# Mutating a minibinder against a bacterial TIGR03757 protein

The starting design is a 73-residue minibinder that lays two helices across a mostly helical face of its target, a bacterial TIGR03757 family integrating conjugative element protein.

Target: MLCEPVLADAVSSSIEVFTDSMNPVVNNVDGITVYYIDRIDRLQKELSKDLPANPEAAKQAAIRRFQGMDNKLSHELENAANGLVQAMQYGIDRYPAIVFDGNAVVYGITDVRAATQRYRQWQAGEAQP

Starting binder: MSKKLLARFYLILNLMIKILEEAAEENDDHKEDDIKDKDDEDDEDDKARIKRILKIFEKAREALEKMLKKMLN

In silico complex, binder last:
């Protein structure tokens, strides 16, 4: 079910892609936001890799791995967590998904140009008497 | 998103939040006051970085809780 626009004109323009590592973005354009939703799961697995068998030692090792994280890891965690918040706020229930202008979603593709064309056709159909 | 996937992310977030909280609370006995252990200030303090990420994870957990409640009703 698509949201109905209030106006026919494109007043604000935002493109947010919600995907995972198995569905890379294609035909990307500058200025889009890409969220990799599966990153939190993969990072949890990486942080848990090769931990000691003793539960308290494993916890302390995990703490040390977080304390040693660099800016790249920090950015990846922020991207994944922010993407999860955005996906929940939009009501995204499957991936991949591309959200336009915060109110319309195209599912099942990561070809940004194709999704944009579909969104523009949807907008034109809504504006036509 | 399936209930199973949402519940999995919720459990992961809870685990990571607990670890991040403990990482941010590391006692001062092991962390020296600042004896010149960092040469420049362009390194974000490790505690500040951890707390920033913790805030984002808590926000994500809240969003998941709301979605999970919705699906249970």

Binder helix 1 runs from target L84 past I40 to I63 and F66. Helix 2 follows the target from M69 to M88. Every structure and effect described here is computed from models of the interface, not measured.

## The middle of the interface

The first mutant is R8→W. Binder R8 forms a salt bridge with target D41 but also sits near the positive K45. The mutation leaves predicted potency about the same. No reliable pose emerges, though losing both an attraction and a repulsion could even out.

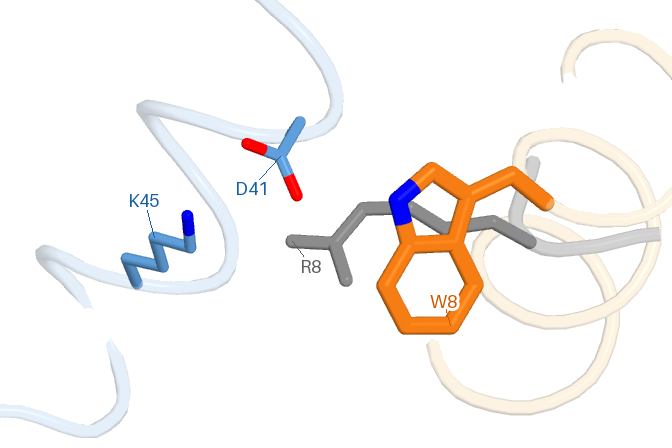
R8→W beside target D41 and K45, with the old side chain gray, the new one orange and target residues blue. Throughout, dashed lines are the polar contacts of just the one model drawn; the text follows the consensus of the predictions, so the two can differ.

F57→R replaces a ring resting on target L77 and A81. It is predicted to impair binding. The arginine cannot be placed with confidence, but a charge presumably suits this nonpolar patch poorly.

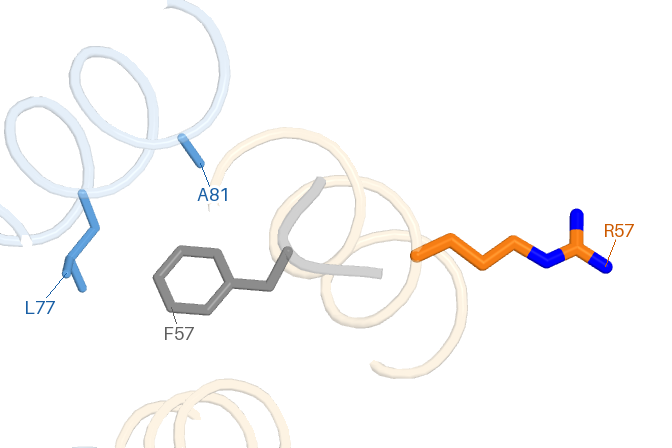
F57→R laid onto the template's pose, near target L77 and A81.

F57→D tries the opposite charge at the same contact. With this mutation, binding is expected to go down. The pose is again uncertain, but losses with both charges suggest that the site needs a hydrophobic group.

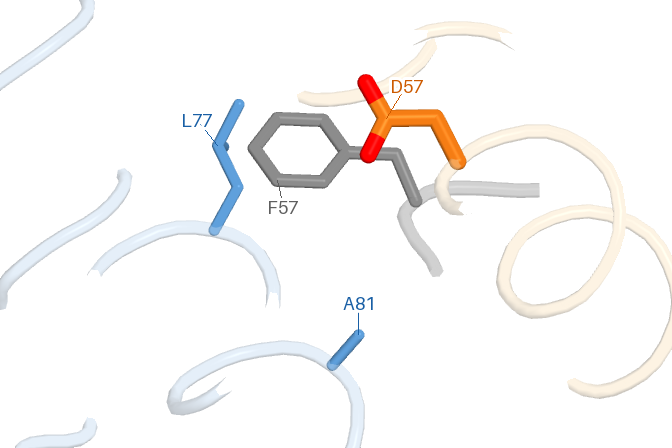
F57→D near target L77 and A81.

Next, M16→R comes with E26→D. Binder M16 lies against target I40 and F66, while E26 only grazes target Q67. In silico, the pair should lower affinity. Burying a charge at position 16 is a plausible cause, although there is no dependable pose and neither mutation is tested alone.

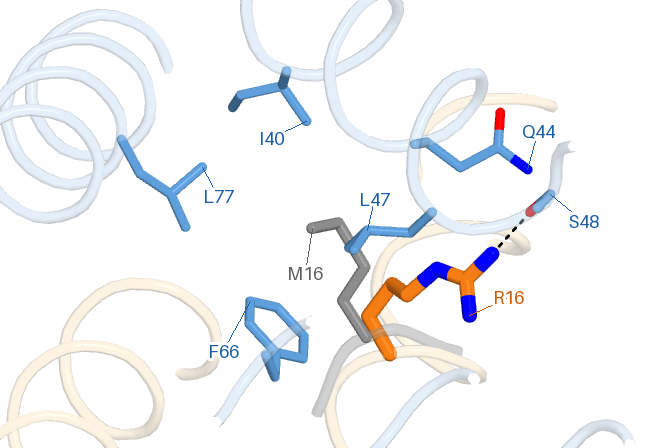
M16→R among target I40, Q44, L47 and F66.

## Along the two helices

L64→T shrinks a side chain that touches target M88. In the modelled complex, this mutant binds far more favorably and becomes the template, the design on which further mutations are made. T64 still meets target M88, while binder M16 gains target L43 and binder A60 gains target A81. The smaller residue may let the helices settle closer.

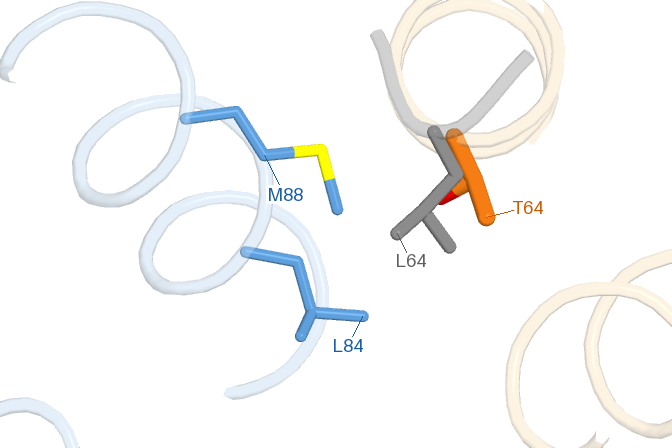
L64→T near target L84 and M88.

F57→W and A60→W enlarge two neighbors. In the template, F57 touches target I40, L77 and A81, and A60 shares A81. The modelled complex is strongly destabilized. No trustworthy pose results, and two tryptophans may simply overfill the space.

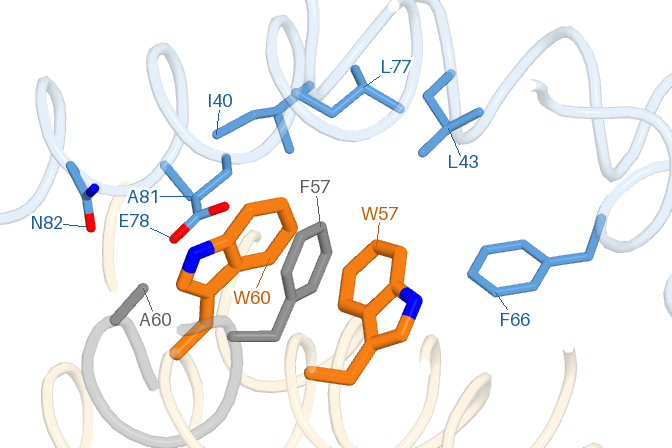
F57→W and A60→W among target I40, L77, E78 and A81.

I12→T changes a residue lying on target I40, D41 and Q44, and the accompanying E41→K changes one with no steady target contact. Together they render the binder less potent in the prediction. T12 keeps only target Q44, K41 still has no steady partner, and binder A60 loses target A81. Thinner packing at position 12 is the likelier explanation.

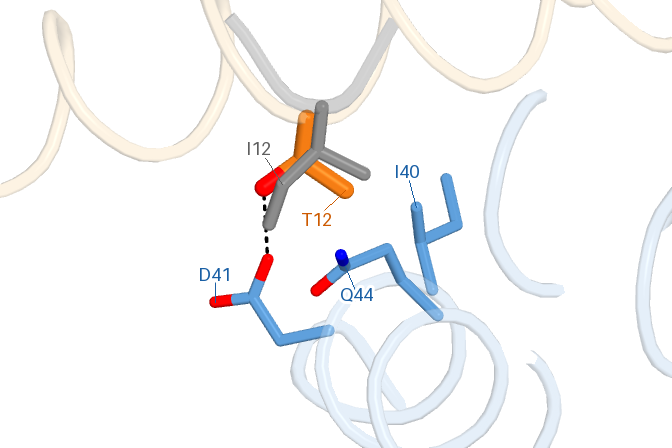
I12→T beside target I40, D41 and Q44.

I19→L is paired with A60→L. Binder I19 contacts target K59, A62, I63 and F66, whereas A60 reaches only target A81. The pair is predicted to improve binding greatly, and both join T64 in the template. L19 keeps just target A62 and F66, but L60 spans A81, L84 and V85 on the target. Elsewhere, binder M16 gains target I40, R49 gains target D70, and T64 leaves target M88. Leucine seems to fill a nonpolar hollow at position 60, though the credit cannot be divided between the mutations.

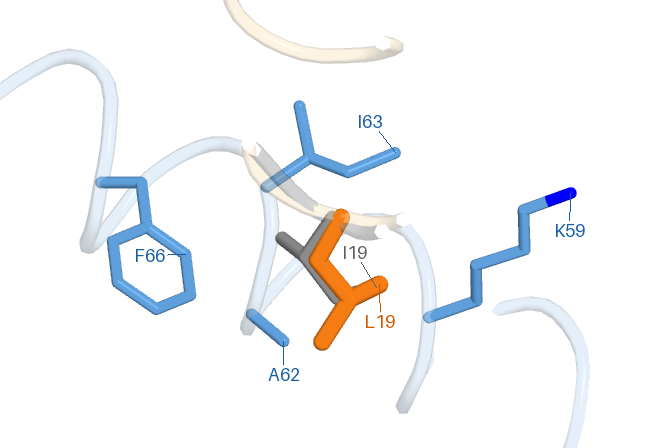
I19→L near target K59, A62, I63 and F66.

M1→F and A63→L act at one end of the site. The backbone of binder M1 hydrogen-bonds to that of target D93, and A63 just brushes target V85 and M88. With both applied, predicted binding drops sharply. L63 packs against those two residues, but F1 loses the hydrogen bond, and binder R49 and I50 lose target D70 and Q67, respectively. Added bulk at one end may loosen the other.

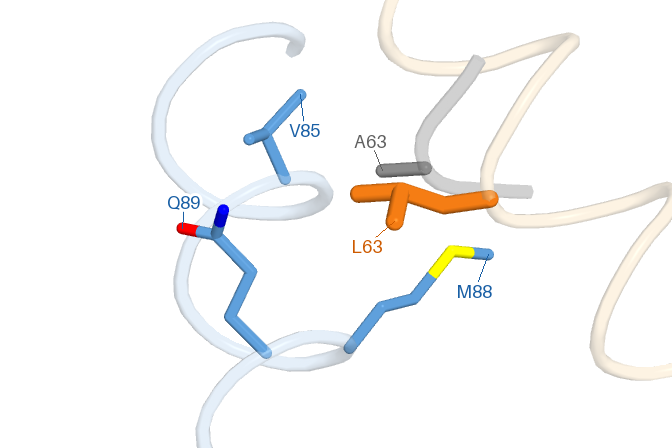
A63→L beside target V85, M88 and Q89.

## The hydrophobic center and the target's M69 loop

M16→F swaps out a flexible side chain nestled against target I40, L43 and Q44. In simulation, this mutant binds much less favorably than the template. The ring keeps Q44 but meets target L47 and F66 in place of I40 and L43. It probably cannot follow methionine's path into that recess.

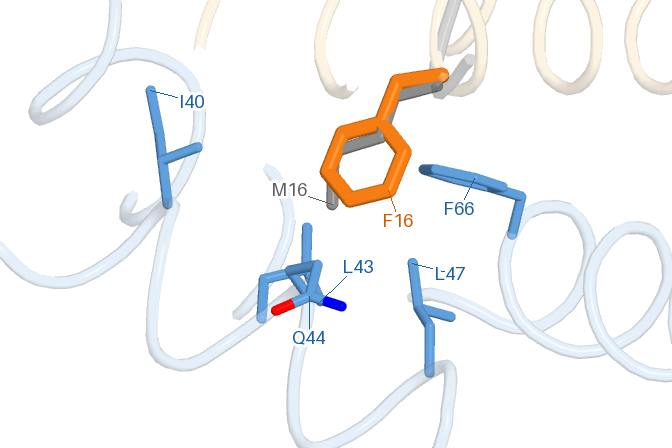
M16→F among target I40, L43, Q44, L47 and F66.

R49→W is combined with L60→A. Binder R49 hydrogen-bonds to target N71 and the M69 backbone, and lies along M69, D70 and S74. Binder L60 covers target A81, L84 and V85. The modelled complex is greatly destabilized, and its geometry is uncertain. Either mutation could be responsible: tryptophan offers fewer hydrogen bonds than arginine, and alanine lacks leucine's reach.

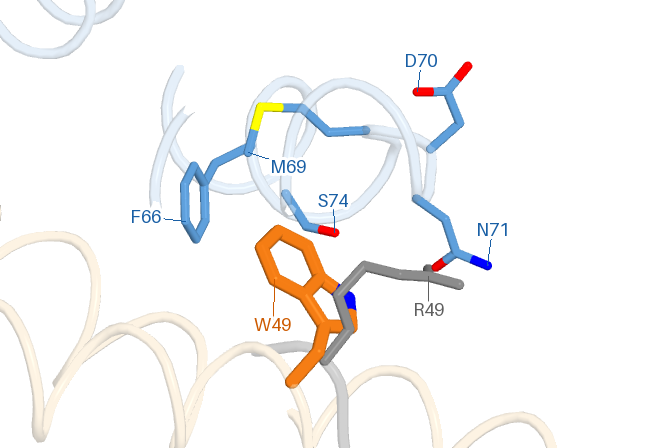
R49→W near target M69, D70, N71 and S74.

M1→H and F57→Y alter the residue bonded to target D93 and the ring on target I40, L77 and A81. They render the binder far less potent in the model. H1 has no lasting contact, Y57 retains only target L77, and binder M16 loses target I40 and L43. The hydroxyl may disturb a snug nonpolar site, consistent with the other position 57 mutants, but the lost backbone bond could also matter.

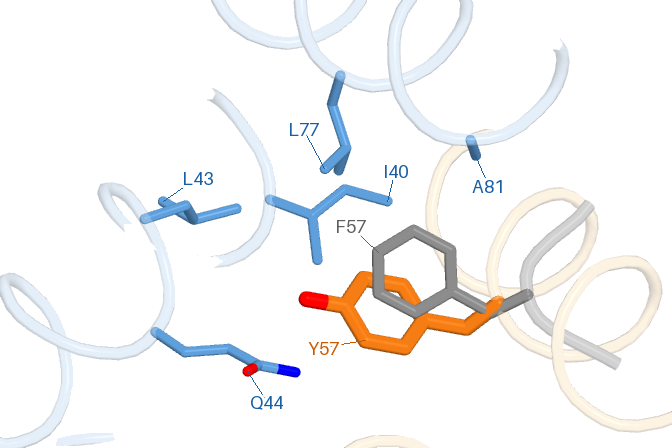
F57→Y among target I40, L43, L77 and A81.

## Around target M88 and F66

K70→R changes a binder residue with no steady partner on the target. It is predicted to impair binding. R70 skims target M88, while binder M16 loses target I40 and L43, and R49 stops packing against target M69. The contacts do not explain how so mild a swap acts at that distance.

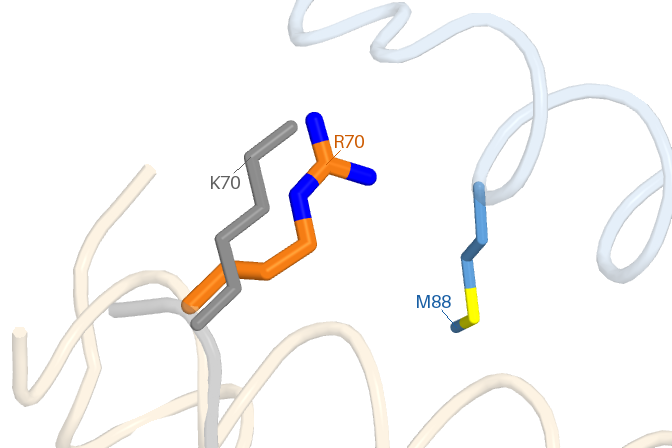
K70→R beside target M88.

M1→I and R49→Y change the residues that hydrogen-bond to target D93 at one end and to target M69 and N71 at the other. With both in place, binding is expected to fall steeply. The binder shifts: I1 lands on target I37 and I40, while Y49 rests on target F66 and Q67 and hydrogen-bonds to the F66 backbone. Binder F9 loses target L84, and M16 loses target I40 and L43. The original hydrogen bonds may help keep the helices in register.

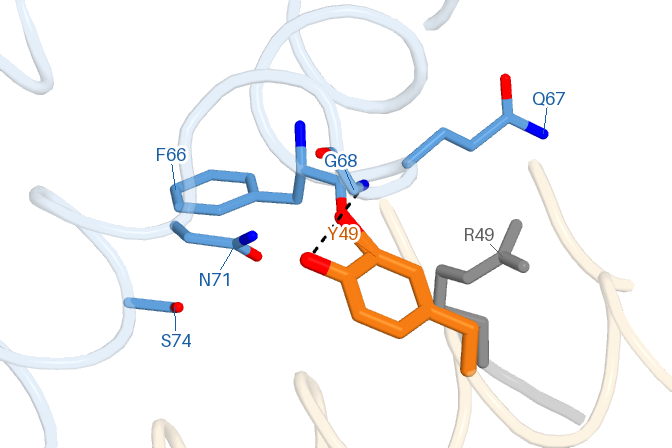
R49→Y near target F66, Q67, N71 and S74, with the old binder laid onto the new pose.

L20→F and M67→A replace residues touching target F66 and M88, respectively. The simulated mutant binds far less favorably than the template. F20 stays on target F66, but A67 scarcely reaches M88. Binder L19 loses target F66, and R49 loses its packing on target M69 and D70. Crowding at position 20, a gap at 67, or both could account for this.

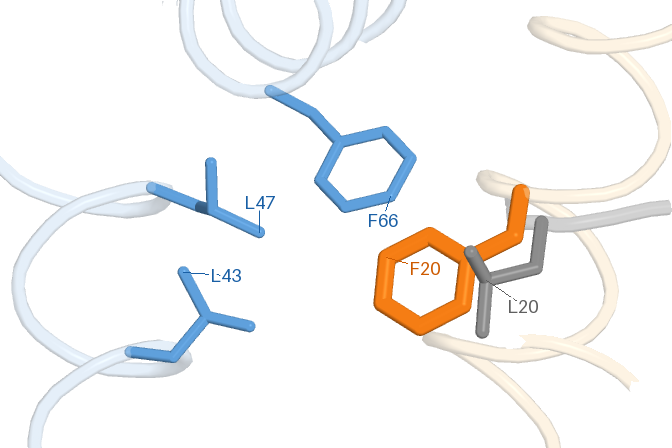
L20→F near target L43, L47 and F66.

F9→R comes with A63→H. Binder F9 sits on target I40 and L84, while A63 lightly touches target V85 and M88. The modelled complex is about as stable as before, so the template stays. R9 keeps target L84, and H63 settles against target V85 and M88. Arginine's nonpolar stem may partly replace the ring, or a loss and a gain may cancel.

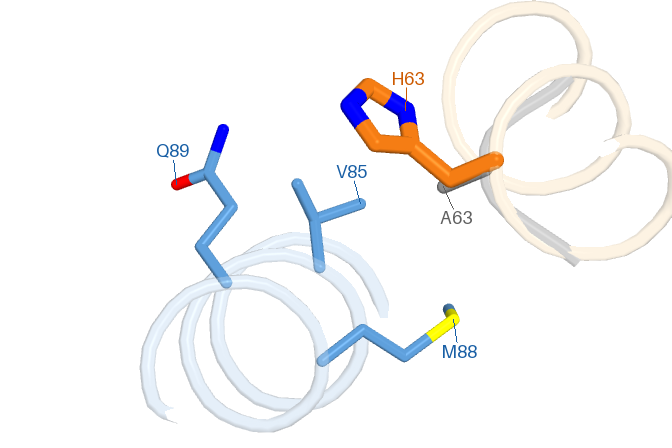
A63→H beside target V85, M88 and Q89.

## The whole interface

The best design carries I19→L, A60→L and L64→T, and is predicted to bind far better than the start, with a confidently modelled interface.

Final binder: MSKKLLARFYLILNLMIKLLEEAAEENDDHKEDDIKDKDDEDDEDDKARIKRILKIFEKLREATEKMLKKMLN

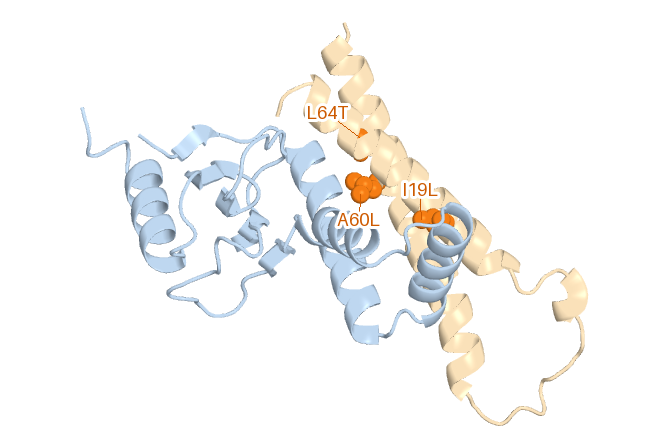
The final complex, with the target pale blue, the binder pale orange and side chains that differ from the start as orange spheres.

The predictions favor a closely fitted hydrophobic center. That means phenylalanine at binder position 57 against target I40, L77 and A81, and flexible methionine at 16 against target I40, L43 and Q44. They also favor threonine over leucine at 64. Paired mutations support leucine at 60 across target A81, L84 and V85, leucine at 19 and 20 on target F66, isoleucine at 12, and methionine at 67 on target M88.

Around that center, the favored design has polar contacts. Binder R49 hydrogen-bonds to target M69 and N71, and the M1 backbone pairs with target D93. Binder E22 and R52 form salt bridges with target K59 and E78, though neither is tested by mutation.

The predictions argue against a charge at 57, phenylalanine at 16 and arginine at 70. Less directly, they disfavor larger rings at 57, tryptophan or alanine at 60, aromatics at 49, arginine at 16 and replacing M1. Positions 8 and 9 appear more tolerant.